Researcher: The target is the bacterial RNA-binding protein Hfq: MQDPFLNTLRREKVPVTVFLVNGIKLQGVITSFDNYCLLLKNSVTQLVFKHAISTVMPSRNIHTGDEHHRDERPAPRSESSAPKDKE
The starting nanobody is: QVQLQESGGGLVQAGGSLRLSCTTSGLTLSDYVLSWFRQAPGEEREFVGAILRSGRSTDYADSVKGRFTISRDNAKNTFYLQMNSLKTEDTAVYYCAAARPSGVLNVDEMPYWGQGTQVTVSS

Computed backbone of the complex, before any changes:
Amino acid sequence: MQDPFLNTLRREKVPVTVFLVNGIKLQGVITSFDNYCLLLKNSVTQLVFKHAISTVMPSRNIHTGDEHHRDERPAPRSESSAPKDKE
Amino acid sequence: QVQLQESGGGLVQAGGSLRLSCTTSGLTLSDYVLSWFRQAPGEEREFVGAILRSGRSTDYADSVKGRFTISRDNAKNTFYLQMNSLKTEDTAVYYCAAARPSGVLNVDEMPYWGQGTQVTVSS
Repeated sequence: MQDPFLNTLRREKVPVTVFLVNGIKLQGVITSFDNYCLLLKNSVTQLVFKHAISTVMPSRNIHTGDEHHRDERPAPRSESSAPKDKE
Repeated sequence: QVQLQESGGGLVQAGGSLRLSCTTSGLTLSDYVLSWFRQAPGEEREFVGAILRSGRSTDYADSVKGRFTISRDNAKNTFYLQMNSLKTEDTAVYYCAAARPSGVLNVDEMPYWGQGTQVTVSS
């Protein structure tokens, strides 16, 4: 998986709205994707070419913390990076 | 002219395995999303699974997850459905289909389809 945002949406089965560049919007759950396209499932499965997509909007807040979040400075796997202050 | 042809269907006992092939011509297979469908008598056509252009991005119907695997061999213009742990419920005509991503497409309305190959699973 190359896109941590899309991978989180797929993995957690988050309902999304996909806004297309032509003004159409689609709704569903992303079941698979690659560099070129994604599969969006609702009552049917739709193949969506990424070049046609303007925005992918999740229906709820998601956390993509470890994949590409820049303020954590490396992966949180680092022993000192558990900065949760839980004692 | 794009053509798809399934092969490898036949009679197999429950619990067995079978590999279907879809040989394609008239297309550059690496540009295509590839899928398998099946239809039992008196039933609607059922999505079995798809493999995207990257070859590692797949999706499967719940009824076949863990038992069926789609793969592609772009150099041979062929893609495959490996069917393991077959059940009598898997008896159907199996169809391959292909589309190049362009805009938005319902996968059950793919522009290119094979003729189908019969798979019969006996108990």

Modeller: Every structure and binding verdict here is a prediction from a modelled interface, not a measurement.

Researcher: The first step is G103Y/L105K, numbered sequentially along the chain. In the nanobody's CDR3, Gly103 and Leu105 hydrogen-bond, backbone to backbone, with target Phe49 and Leu47. How does the variant fare against the starting design, our reference?

Modeller: Far worse in prediction, with no reliable binding arrangement. Tyrosine may crowd the backbone pairing, or lysine may suit the hydrophobic surface poorly; their effects can't be separated.

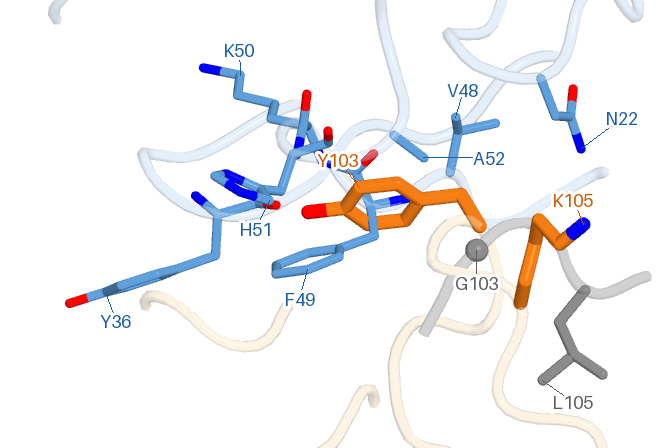
G103Y/L105K overlaid on the earlier pose near target Val48, Phe49 and His51, with old side chains gray, new ones orange and target residues blue. The close-ups each come from a single predicted structure, whose polar contacts are dashed; the description keeps to bonds found in a majority of the models.

Researcher: CDR3's Ala99 just grazes target Leu47. How would A99Y change the interaction?

Modeller: It would weaken it greatly, and the model can't place the nanobody with confidence. There is probably no room for a ring.

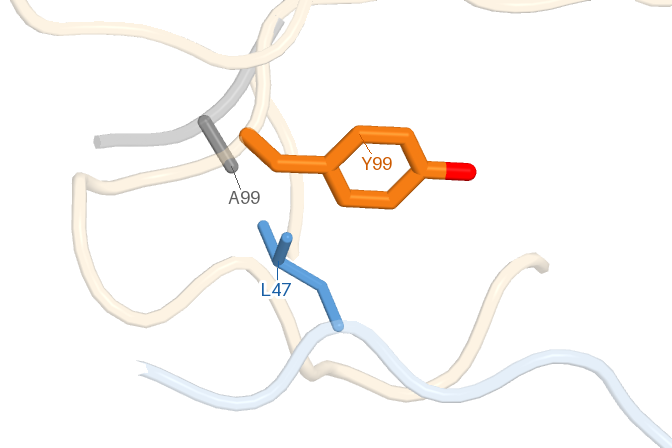
A99Y overlaid on the earlier pose beside target Leu47.

Researcher: In CDR3, Asn106 hydrogen-bonds to target Gln46, while Val107 rests against target Thr45 and pairs with its backbone. How does N106K/V107I look?

Modeller: Promising: predicted binding improves, so this becomes the reference. Lys106 only brushes Thr45 and Gln46, Ile107 keeps valine's contacts, and binder Leu105 now leans on target Leu47. Snugger hydrophobic packing may explain the gain, but neither replacement can be credited alone.

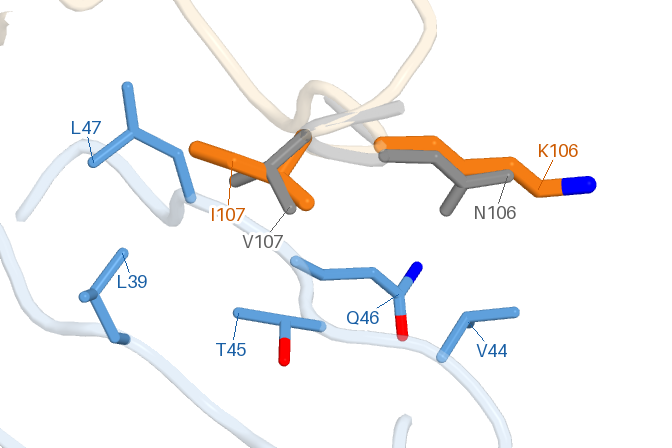
N106K/V107I with target Leu39, Thr45, Gln46 and Leu47.

Researcher: CDR2's Asp59 hydrogen-bonds to target Thr31 and sits against it and Leu39. How does D59Y fare?

Modeller: Far worse than the reference, with no dependable predicted complex. Tyrosine removes the charge and adds bulk, and either could disrupt the Thr31 contact.

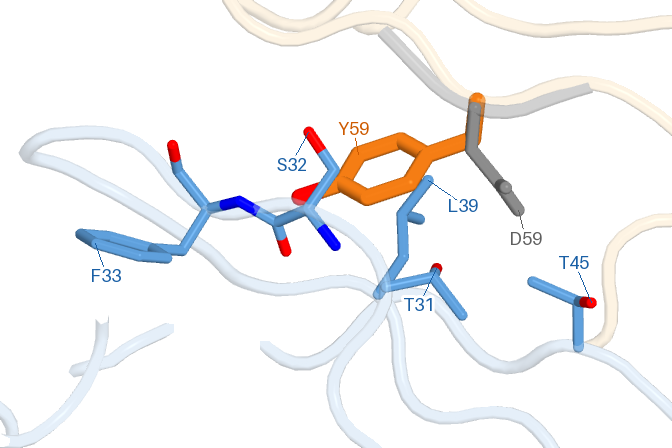
D59Y overlaid on the earlier pose near target Thr31 and Leu39.

Researcher: Val33, in CDR1, touches target Leu47. What would V33I do?

Modeller: It would sharply weaken predicted binding, leaving the docking uncertain. Isoleucine is just one carbon larger, which suggests a tight space.

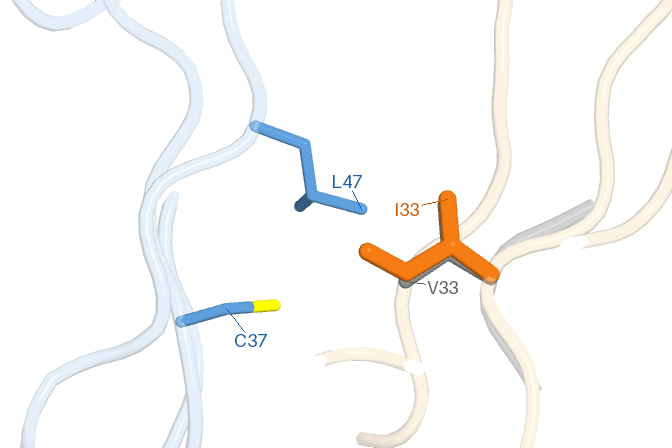
V33I overlaid on the earlier pose beside target Cys37 and Leu47.

Researcher: CDR2's Leu52 covers target Ser32, Phe33, Asp34, Cys37 and Leu39. How does L52T look?

Modeller: Very poor; predicted binding deteriorates and no trustworthy arrangement emerges. Shorter, more polar threonine probably can't fill that patch.

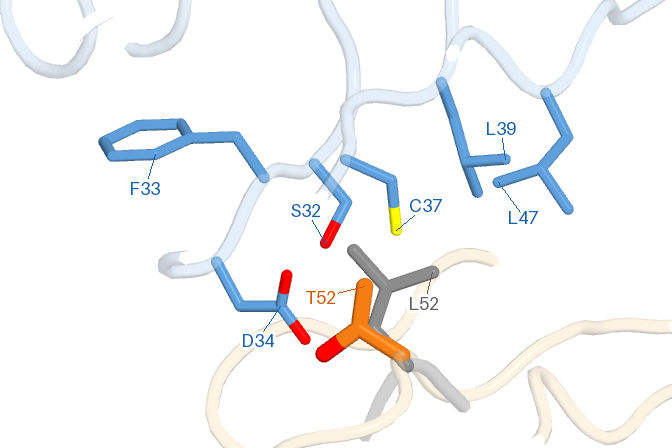
L52T overlaid on the earlier pose near target Phe33, Cys37 and Leu39.

Researcher: Binder Asp59 bonds to target Thr31, and binder Leu105 meets target Leu47 through both backbone and side chain. How does D59Y/L105E fare?

Modeller: Far worse, without a credible modelled complex. D59Y was already this damaging alone, so we learn little about the glutamate.

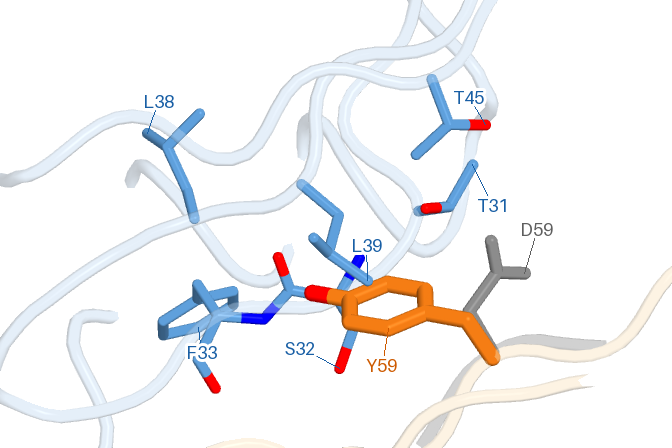
D59Y overlaid on the earlier pose near target Thr31, Phe33 and Leu39.

Researcher: How would L105S alone change things at that contact with target Leu47?

Modeller: It would weaken binding greatly, and the predicted placement is unreliable. Serine offers the same backbone groups, so leucine's hydrophobic side chain probably matters.

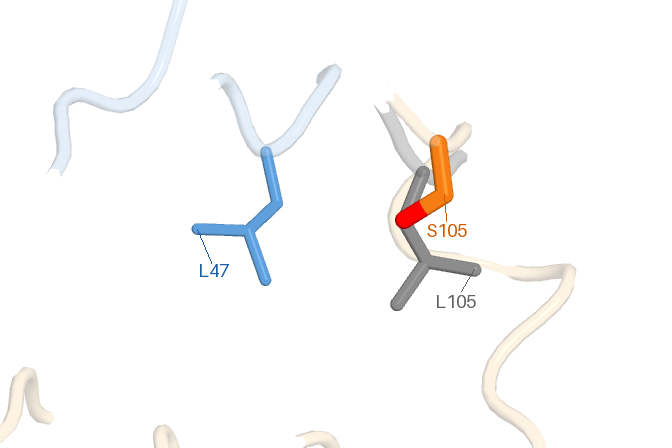
L105S beside target Leu47.

Researcher: How does D59N look, where the binder's aspartate meets target Thr31 and Leu39?

Modeller: Very poor, and the model finds no convincing fit. Asparagine is nearly the same size, so the carboxylate itself seems important, which would also account for tyrosine's result.

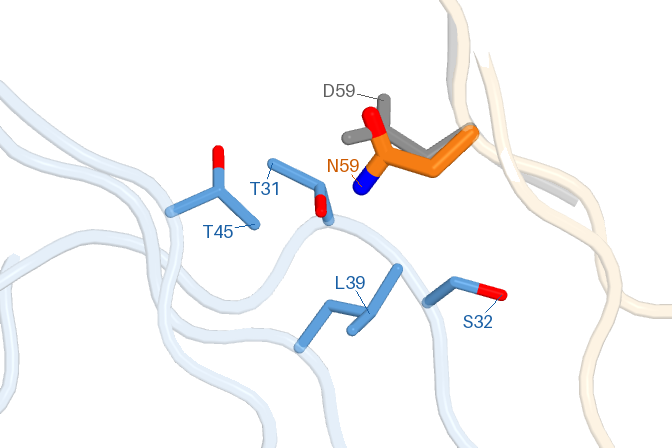
D59N overlaid on the earlier pose near target Thr31 and Leu39.

Researcher: CDR3's Pro101 lies against target Cys37 and Phe49. How does P101G fare?

Modeller: Better in prediction, and it becomes the reference. Gly101 makes only glancing contact with Phe49, so the contacts don't explain the gain. Perhaps a freer backbone lets the loop settle more comfortably.

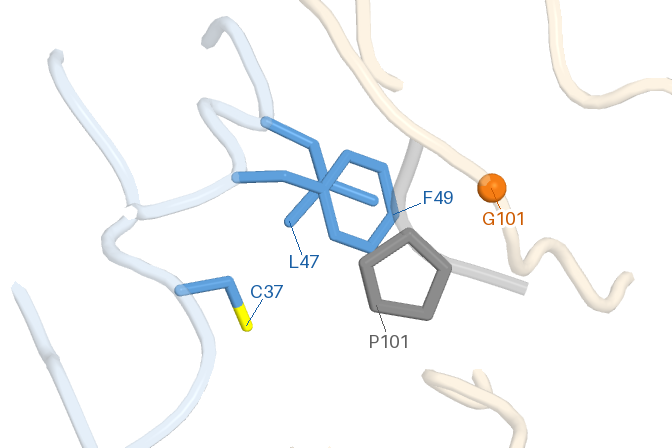
P101G with target Cys37, Leu47 and Phe49.

Researcher: Met110, in CDR3, has no steady target contact. How would M110F change the interaction?

Modeller: It likely wouldn't change predicted binding, so methionine stays. Phe110 reaches target Leu47, but binder Leu105 loses its packing there, as does binder Asp59 against target Leu39. The gain and losses may cancel.

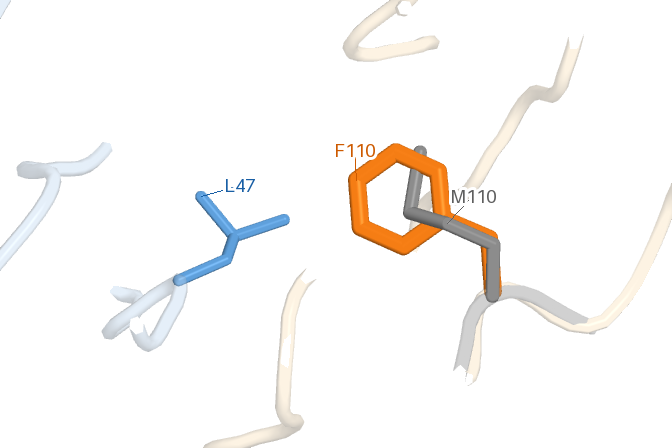
M110F beside target Leu47.

Researcher: CDR2's Ser54 touches target Asp34 and hydrogen-bonds to it through its own backbone. How does S54N look?

Modeller: Promising: predicted binding improves, giving a new reference. Asn54 makes the same contacts, so the cause is unclear. Its larger polar side chain may fit against Asp34 better.

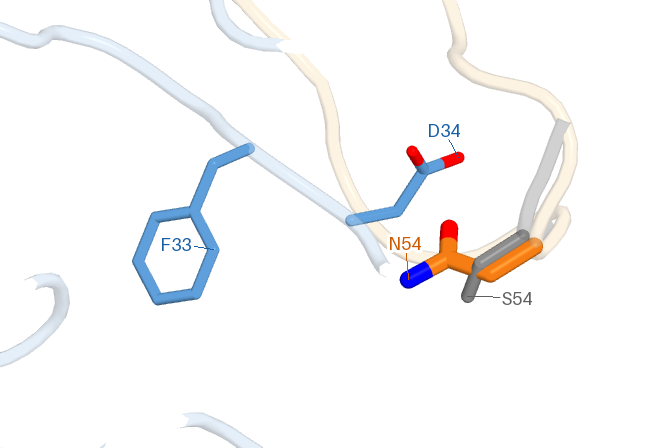
S54N with target Phe33 and Asp34.

Researcher: Ser57, also in CDR2, hydrogen-bonds to the backbone of target Phe33. How does S57M fare?

Modeller: Far worse in the model. Met57 loses that bond and merely skims target Ser32, while binder Thr58 loses its backbone hydrogen bond to Ser32. A small hydroxyl side chain probably holds this stretch close to the target strand.

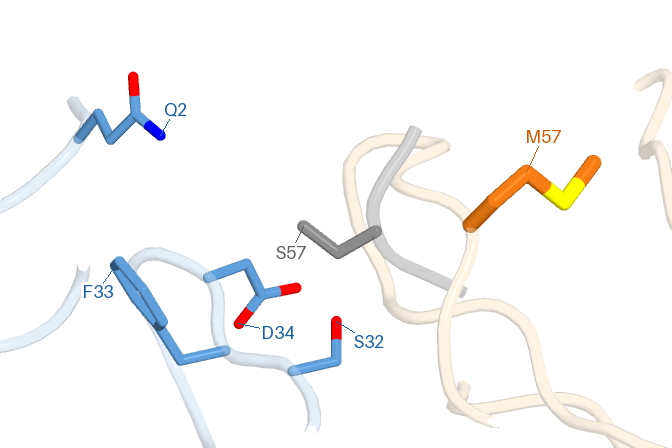
S57M with target Ser32, Phe33 and Asp34.

Researcher: Binder Ile107 rests on target Thr45 and pairs with its backbone. What would I107T do?

Modeller: It would greatly weaken predicted binding. Thr107 hydrogen-bonds to Thr45's backbone, but the packing and the bond between the two backbones are gone. Threonine is branched like valine and isoleucine, so its polarity is the likely problem.

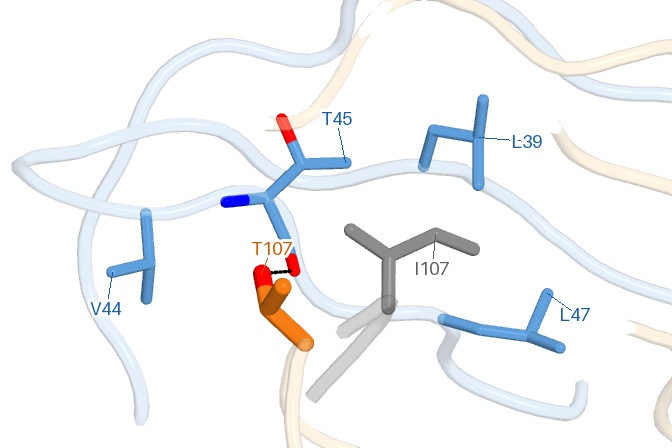
I107T with target Leu39, Thr45 and Leu47.

Researcher: Binder Ser57 bonds to target Phe33, and binder Leu105 lies along target Leu47. How does S57R/L105F look?

Modeller: Very poor, with no secure predicted docking. Arginine lacks serine's short hydroxyl and phenylalanine may be too bulky, but either could be responsible.

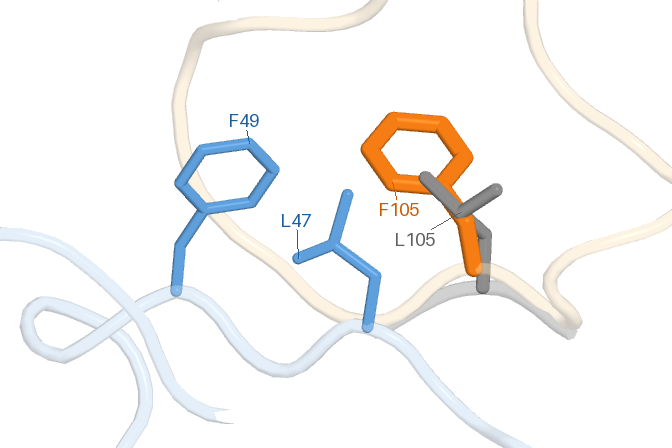
L105F with target Leu47 and Phe49.

Researcher: How does L105N fare, in place of the leucine that contacts target Leu47?

Modeller: Far worse in prediction. Asn105 keeps the backbone hydrogen bond but loses the side-chain packing. As with serine, a polar group seems a poor substitute on this greasy surface.

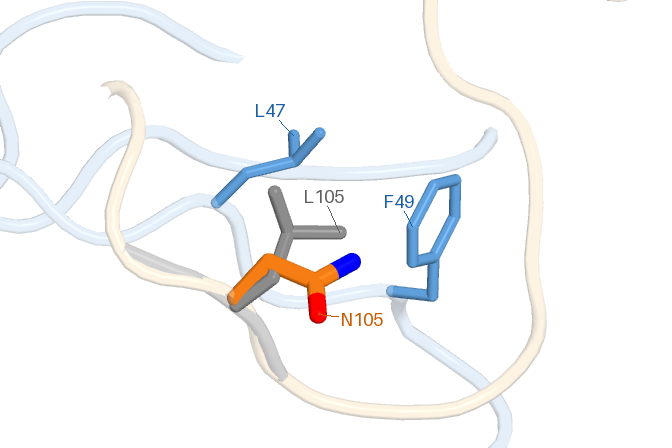
L105N with target Leu47 and Phe49.

Researcher: CDR2's Arg53 leans on target Tyr36, and its backbone bonds to target Asp34. How would R53L change the interaction?

Modeller: Predicted binding likely wouldn't change, so arginine stays. Leu53 keeps both contacts, suggesting that the positive charge contributes little.

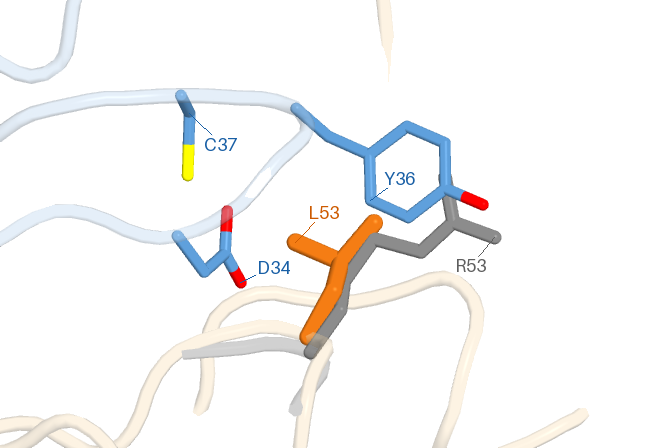
R53L with target Asp34 and Tyr36.

Researcher: Binder Asn54 meets target Asp34, and binder Ile107 meets target Thr45, each through packing and a backbone bond. How does N54S/I107L look?

Modeller: Poor; predicted binding deteriorates. Those contacts persist, Leu107 also reaches target Leu39, and binder Lys106 now touches target Val44. Restoring serine undoes an earlier gain, which may explain the decline, so leucine's own effect is unresolved.

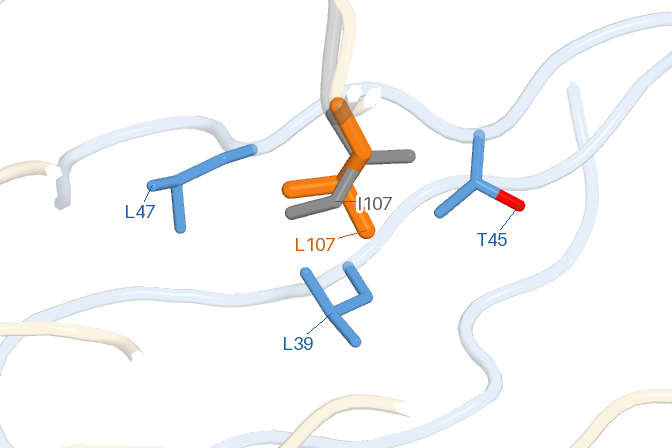
I107L with target Leu39, Thr45 and Leu47.

Researcher: Which design is best overall?

Modeller: The one carrying S54N/P101G/N106K/V107I. It is predicted to bind far better than the start, with a confidently modelled interface in which binder Ser102 also touches target His51. Its sequence is: QVQLQESGGGLVQAGGSLRLSCTTSGLTLSDYVLSWFRQAPGEEREFVGAILRNGRSTDYADSVKGRFTISRDNAKNTFYLQMNSLKTEDTAVYYCAAARGSGVLKIDEMPYWGQGTQVTVSS

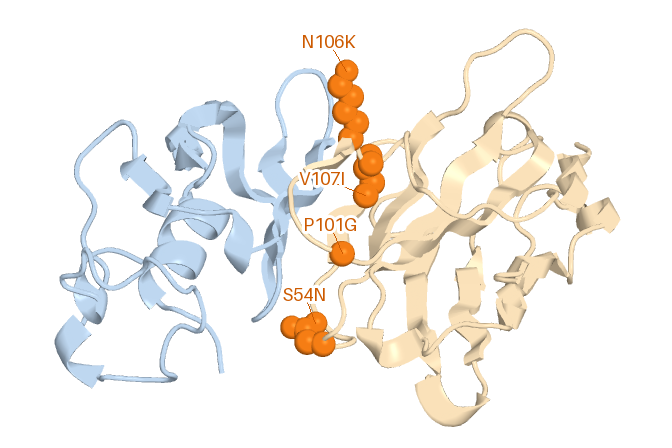
The whole final complex, with the target pale blue, the binder pale orange and the side chains that differ from the start as orange spheres.

Researcher: What does Hfq want from a binder?

Modeller: The predictions favor close contact with two of its strands. In CDR3, binder Gly103, Leu105 and Ile107 pair with the backbone of target Phe49, Leu47 and Thr45, while binder Val104 nestles among target Leu20, Leu26, Gln46 and Val48. Leucine is favored at 105, an aliphatic side chain at 107 and glycine over proline at 101.

Along target Thr31 to Asp34, they favor CDR2 with hydrophobic leucine at 52, asparagine at 54, serine's small hydroxyl at 57 and aspartate's carboxylate at 59. Binder positions 53 and 110 each tolerate the hydrophobic alternative tried, without predicted benefit.

They argue against extra bulk at binder positions 33 and 99 beside target Leu47, polar replacements at 52, 105 and 107, a long side chain at 57, and losing the charge at 59.